# Side-chain changes in a nanobody against a DUF6894 protein

The target is a DUF6894 domain-containing protein from Hyphomicrobiales, possibly a single domain of it.

Target sequence: MGRYYFDLNNGDGRFVDEDGLEFDTREQAVDAASRILLDIARDEIPEMGRGIASISMRDAQSKPIGIISLTFLTEWFDESADQQNHADR

Starting nanobody, numbered sequentially along the chain: QVQLVESGGGLVQAGGSLRLSCAASGFTSRYYWMYWYRQAPGKEREWVAAIYGSRSTAEYADSVKGRFTISRDNAKNTVYLQMNSLKPEDTAVYYCYVSDGPKYWGQGTQVTVSA

A model of the two together, with the target as the first chain:
Amino acid sequence: MGRYYFDLNNGDGRFVDEDGLEFDTREQAVDAASRILLDIARDEIPEMGRGIASISMRDAQSKPIGIISLTFLTEWFDESADQQNHADR
Amino acid sequence: QVQLVESGGGLVQAGGSLRLSCAASGFTSRYYWMYWYRQAPGKEREWVAAIYGSRSTAEYADSVKGRFTISRDNAKNTVYLQMNSLKPEDTAVYYCYVSDGPKYWGQGTQVTVSA
Repeated sequence: MGRYYFDLNNGDGRFVDEDGLEFDTREQAVDAASRILLDIARDEIPEMGRGIASISMRDAQSKPIGIISLTFLTEWFDESADQQNHADR
Repeated sequence: QVQLVESGGGLVQAGGSLRLSCAASGFTSRYYWMYWYRQAPGKEREWVAAIYGSRSTAEYADSVKGRFTISRDNAKNTVYLQMNSLKPEDTAVYYCYVSDGPKYWGQGTQVTVSA
């Protein structure tokens, strides 16, 4: 059991988790963070057309222990070179 | 400014149910935990449940798992705590809590469960 903190970055800003929550195991904390990230993706990707979001996890001593990231991109044919040469099939 | 107002407390017999509400105003972000805490007379305030500012990620204290459900109504900016199968040991003042840098507590709502 330990306290974990989930700091969110959704591309528009960084949101520090100041209170955190206790979990029995690190795996349960990761599961919670993953569900949060999927909820954010579900709510925000349809409105933005693309997105990136990540949760940086810290332990009870405020030590960074991992990051969970999700990226959703839409590439259109005849696009500029925002990403290297992902040209048509 | 954030304001939190709890409602829905009352007197209920053991085995009964209550639904608490926490109406929030002044929030512009959803990227934090919203919490329910409770405090019985002579005891320290204890955590009961939390929901991340999104709608589906919820966590519970072991003592209430399977009996309590936290939920959120985005249209009303309101967090709910559905309390089923209530026991006398659930008797307490229930508080909602959130931090957005500054810490915000509601005034609390009394829940009394008679045997």

All structures and binding changes described here are computational predictions, not experimental observations.

## 1. Binder positions 33 and 59

Predicted affinity for the W33->Y, E59->L variant went down. In the starting design, W33 in CDR1 lay against target F6, L21 and I36, and E59 in CDR2 against target L21 and F23. The candidate could not be placed reliably on the target, so its new contacts were unknown. Tyrosine may have covered this hydrophobic patch less fully than tryptophan, though either change could have been responsible.

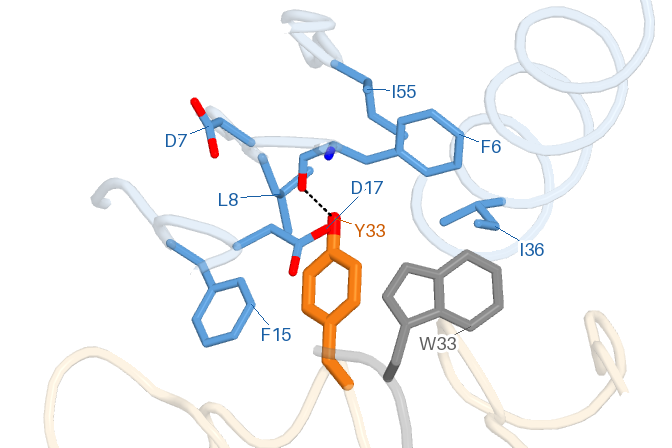
W33->Y near target F6, L8 and I36, with the old side chain gray, the new one orange and target residues blue. The close-ups each come from a single predicted structure, whose polar contacts are dashed; the description keeps to bonds found in a majority of the models.

## 2. Binder positions 55 and 57

With R55->Y and T57->L, the binder was predicted to grip the target worse than the starting design. In CDR2, R55 had formed a salt bridge with target D43 while sitting near the like-charged target R42. T57 had rested on target R35 and I36 and hydrogen-bonded to target D39. No dependable pose emerged, but leucine lacks threonine's hydroxyl, so losing that bond was a plausible cost.

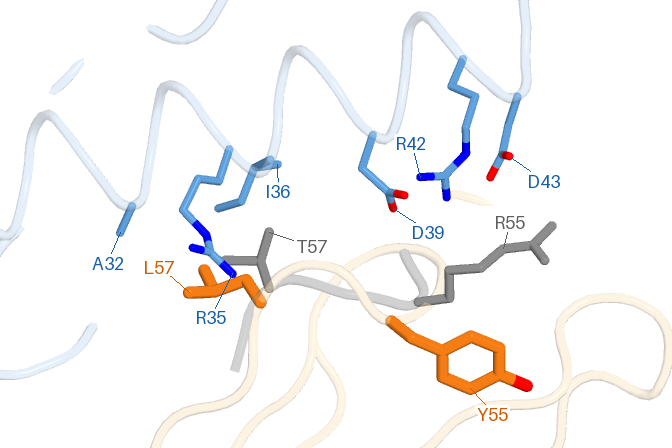
T57->L and R55->Y beside target R35, I36, D39, R42 and D43.

## 3. Binder positions 52, 56 and 59

Here Y52->I, S56->A and E59->V, all in CDR2, lowered predicted binding. Y52 had leaned on target I36, S56 had grazed target D39, and E59 had met target L21 and F23. The candidate's placement was uncertain. Isoleucine and valine suit hydrophobic surfaces, but these shorter, branched side chains may not have reached as far.

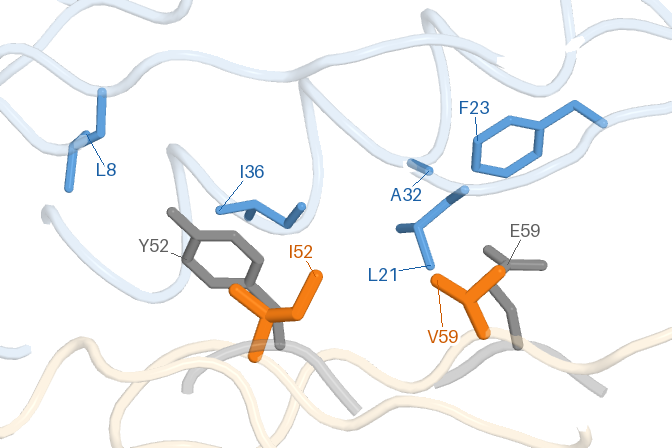
E59->V and Y52->I with target L21, F23 and I36.

## 4. Binder positions 31, 50 and 56

Predicted affinity fell for the Y31->R, A50->G, S56->E variant, which had no trustworthy pose. Y31 in CDR1 had nestled among target L8, F15, I40 and E44, hydrogen-bonding to target N10 and E44. Arginine probably fitted this partly hydrophobic site poorly. Glycine also removed the methyl group that A50 set against target L21, and E56 risked repulsion from target D39.

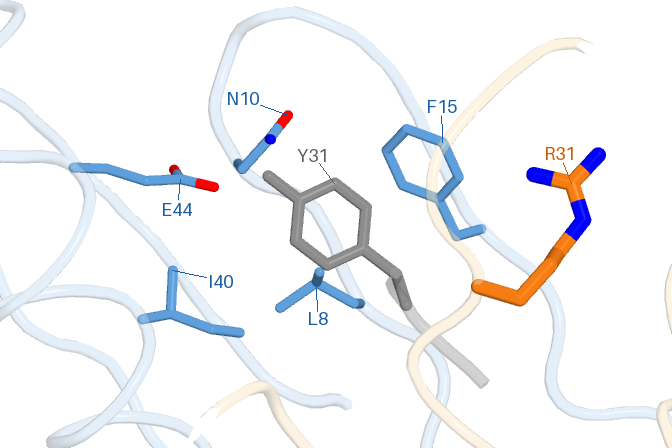
Y31->R laid onto the earlier design's pose, among target L8, N10, F15, I40 and E44.

## 5. Binder positions 29, 52 and 99

With S29->R, Y52->D and S99->L, the modelled grip was far worse. S29 in CDR1 had made no stable contact, and S99 in CDR3 had only brushed target E18 and D19. The new contacts were unresolved, but Y52->D was a natural suspect: it swapped the ring on target I36 for a negative charge, on a helix that also bore target D39.

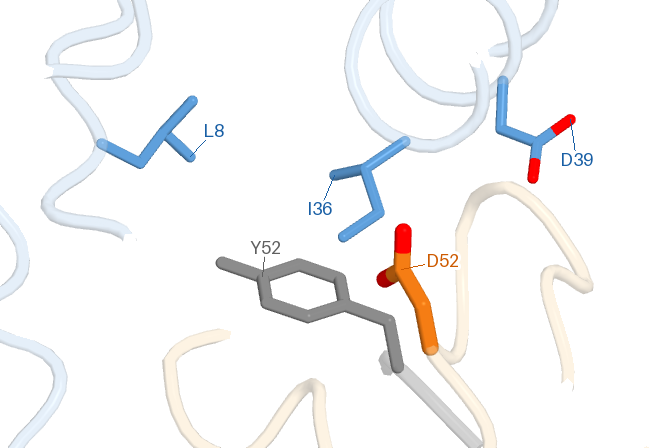
Y52->D laid onto the earlier design's pose, near target L8, I36 and D39.

## 6. Binder positions 30 and 59

Here R30->H and E59->A sharply lowered predicted binding and left the pose in doubt. R30 in CDR1 had made only glancing contact with target E44, although its charge may have suited that acidic surface. Alanine probably could not span the distance to target L21 and F23 as E59 had.

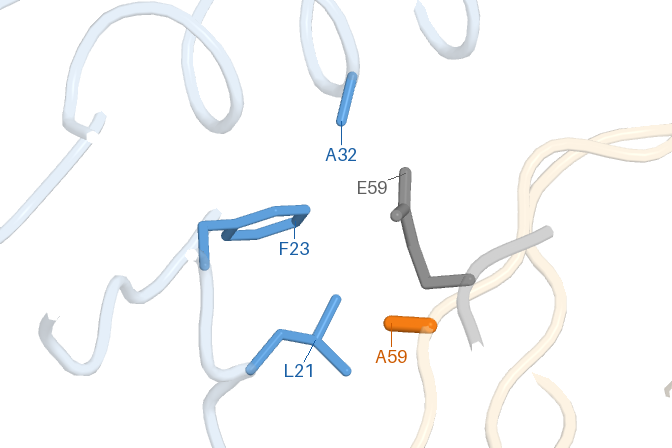
E59->A beside target L21, F23 and A32.

## 7. Binder positions 33, 52 and 99

Predicted affinity for the W33->R, Y52->L, S99->R variant dropped, and the binder adopted a different pose. Where W33 had covered target F6, L21 and I36, R33 sat near the like-charged target R35. L52 skimmed target D39 instead of resting on target I36, and R99 found no lasting partner in place of S99's light contact with target E18 and D19. Losing the aromatic rings may have unseated the binder.

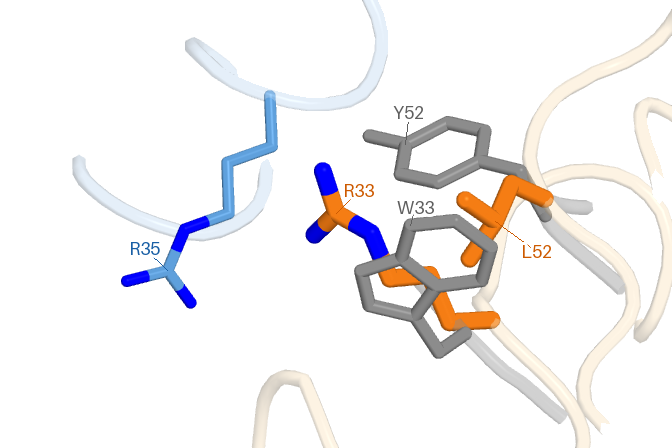
W33->R and Y52->L near target R35, with the old binder laid onto the new pose.

## 8. Binder positions 31, 50 and 52

With Y31->I, A50->V and Y52->V, the binder was expected to grip less well, and no clear pose was found. Isoleucine could not reproduce Y31's hydrogen bonds to target N10 and E44. Valine may have crowded target L21 at position 50 while falling short of target I36 at position 52.

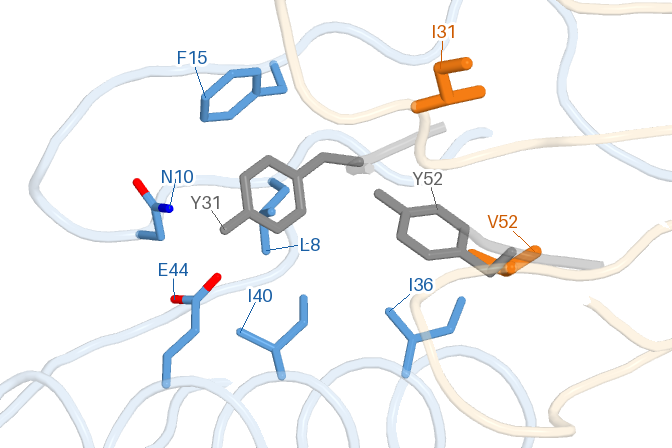
Y31->I and Y52->V laid onto the earlier design's pose, with target N10, F15, I36 and E44.

## 9. Binder positions 35 and 97

Here Y35->F and Y97->W greatly lowered predicted binding. Y35 in CDR1 had pressed against target D19 and L21 and hydrogen-bonded to the backbone of target G20. Y97 in CDR3 had both touched and hydrogen-bonded to target D19. The new pose was unreliable, but both changes kept an aromatic ring and removed a hydroxyl, suggesting that this target loop needed at least one of those polar groups.

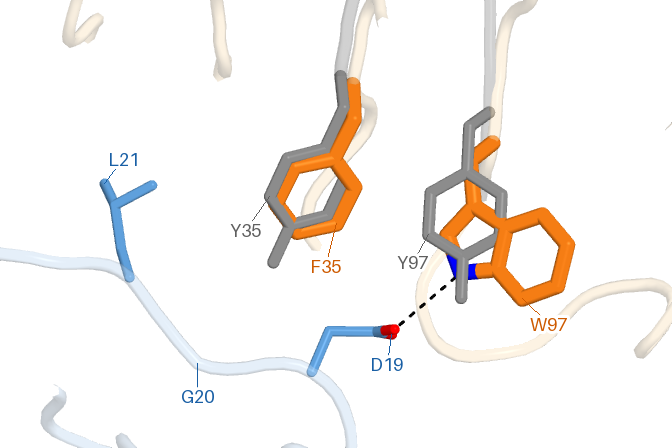
Y35->F and Y97->W at target D19, G20 and L21.

## 10. Binder positions 30, 52 and 57

Predicted affinity for the R30->Y, Y52->S, T57->W variant fell steeply, with no convincing placement. The changes removed a positive charge near target E44, the ring on target I36 and the hydroxyl bonded to target D39. Tryptophan may also have been too bulky for T57's place against the target helix.

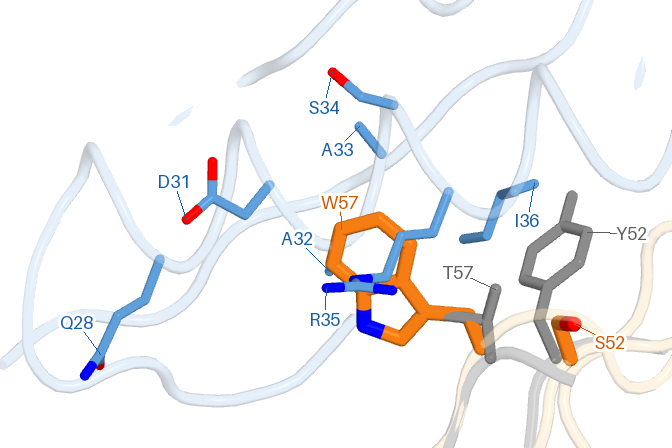
T57->W and Y52->S laid onto the earlier design's pose, near target A32, R35 and I36.

## 11. Binder positions 52 and 55

With Y52->F and R55->G, the binder was predicted to grip the target better. F52 kept the contact with target I36, so the tyrosine hydroxyl appeared dispensable. G55 made no persistent contact, giving up the salt bridge to target D43 but also ending the repulsion from target R42. That relief, or glycine's backbone freedom, may have helped, although neither change was tested alone. Both were carried forward in the best design so far.

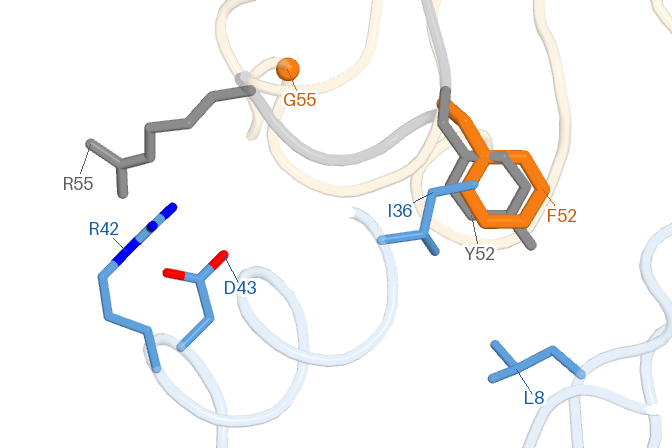
R55->G and Y52->F with target I36, R42 and D43.

## 12. Binder positions 32 and 101

Here Y32->I and G101->N lowered predicted binding far below that of the best design so far. Y32 in CDR1 had lain on target F15 and G101 in CDR3 had grazed target E18, but neither replacement held a contact.

Binder R30 and F52 gained contacts with target D43 and I40, respectively. However, Y31 lost its hydrogen bond to target N10, W33 left target F6, and Y35 came away from target D19. This wider disturbance of CDR1 probably outweighed the gains.

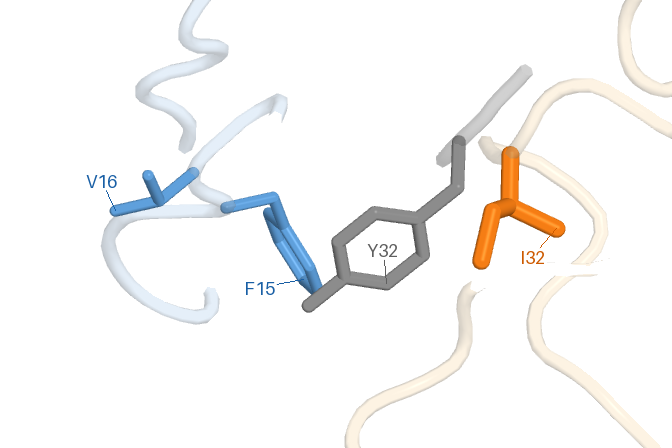
Y32->I beside target F15 and V16.

## 13. Binder positions 32, 53 and 101

Predicted affinity for the Y32->Q, G53->L, G101->N variant went up. Q32 gave up the contact with target F15, N101 lost the light touch on target E18, and position 53 in CDR2 had no stable partner before or after. The gains lay elsewhere: binder S29 settled on target F15, while T57 added hydrogen bonds to the backbone of target I36 and, through its own backbone, to target D39.

Candidate 12 had also contained N101 and lacked Y32, so the difference came from Q32 in place of I32, from L53, or from both, perhaps through loop shape. All three changes were kept in the best design so far.

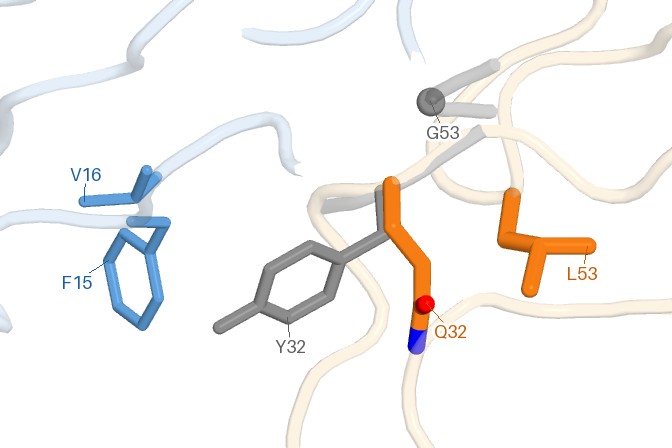
Y32->Q and G53->L, shown with target F15 and V16.

## 14. Binder positions 33, 35 and 56

With W33->M, Y35->H and S56->N, the predicted grip was much worse and the pose indeterminate. Flexible methionine probably replaced W33's broad face on target F6, L21 and I36 poorly, and histidine may have been too short to bond to the backbone of target G20. S56 had by then been bonding to target D39 through its backbone, which asparagine could in principle still do.

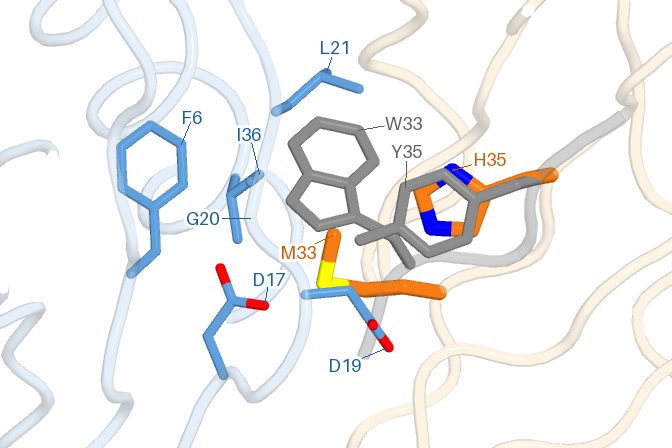
W33->M and Y35->H laid onto the earlier design's pose, with target F6, D19, G20, L21 and I36.

## 15. Binder positions 55 and 97

Here G55->K and Y97->K markedly lowered predicted binding, leaving no credible pose. G55 had lightly touched target D39 and D43, and Y97 had bonded to target D19, so lysine might have seemed complementary at both sites. Any attraction was apparently insufficient to offset losing the ring at 97 or the flexibility at 55.

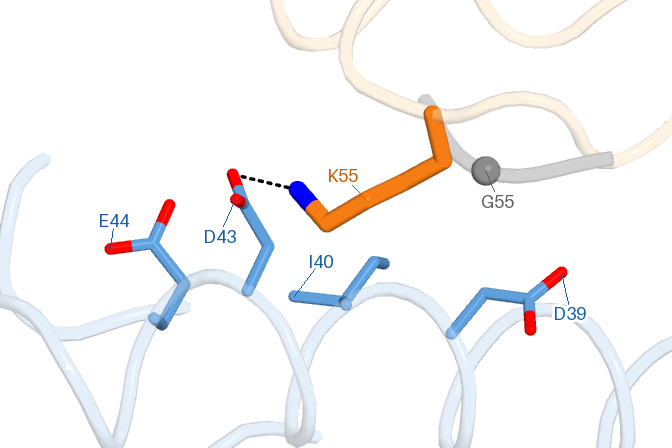
G55->K near target D39, I40, D43 and E44.

## 16. Binder positions 29, 32 and 54

Predicted affinity for the S29->F, Q32->Y, S54->G variant went far down, and its pose could not be established. S29 had sat on target F15, Q32 had lacked a regular partner, and S54 in CDR2 had hydrogen-bonded to target E44. Glycine removed that hydroxyl. Tyrosine had been accommodated at 32 earlier, but together with F29 it may have crowded target F15.

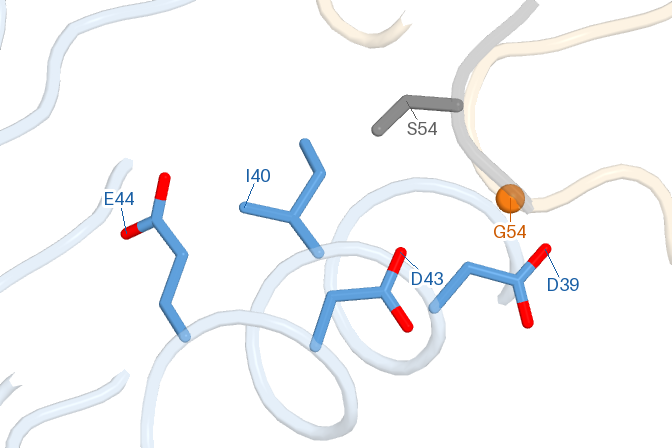
S54->G beside target D39, I40, D43 and E44.

## 17. Binder positions 52 and 102

With F52->Y and P102->G, the binder was predicted to grip better than the best design so far. The restored Y52 rested on target I36 just as F52 had. In CDR3, P102 had made no steady contact, whereas G102 brushed target E18. Binder S99 and the backbone of N101 gained hydrogen bonds to target E18, and S54 came against target I40. Removing the rigid proline may have let CDR3 approach the target, although that change was not isolated. Both changes were kept.

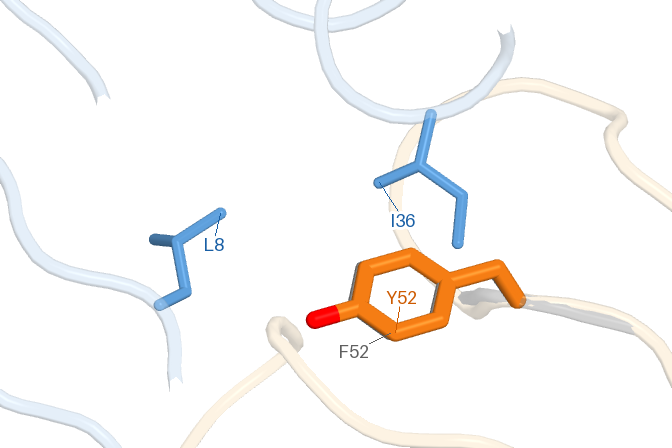
F52->Y near target L8 and I36.

## The resulting design

Candidate 17 was the best overall, with a confidently modelled interface and far better predicted binding than the start. It carried Y32->Q, G53->L, R55->G, G101->N and P102->G.

Final sequence: QVQLVESGGGLVQAGGSLRLSCAASGFTSRYQWMYWYRQAPGKEREWVAAIYLSGSTAEYADSVKGRFTISRDNAKNTVYLQMNSLKPEDTAVYYCYVSDNGKYWGQGTQVTVSA

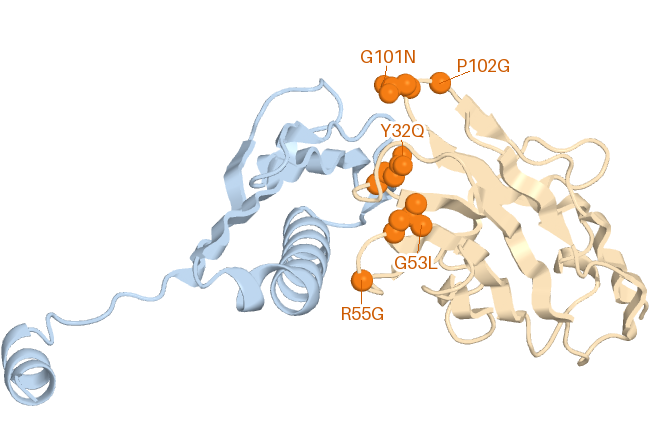
The whole final complex, with the target pale blue, the binder pale orange and side chains that differ from the start as orange spheres.

## What the predictions favored

The predictions favored keeping an aromatic core on the binder: Y31 against target L8, F15 and I40 with bonds to target N10 and E44, W33 over target F6, L21 and I36, and tyrosine or phenylalanine at 52 on target I36. Framework W47, the small A50 and the long E59 surrounded target L21, with E59 also forming a salt bridge to target R35 in the final model.

The target's acidic residues were best met by neutral hydrogen-bonding groups. Binder Y35, Y97, S99 and the N101 backbone engaged the target loop from E18 to G20, while T57 and the S56 backbone held target D39. The gains came with changes around the core, including glycines at 55 and 102.

The predictions disfavored candidates that replaced the core rings with aliphatic or charged side chains, removed the hydroxyls at 35 and 97, enlarged T57, or added positive charge opposite acidic residues. Because every candidate combined changes, these preferences remained inferences about individual positions.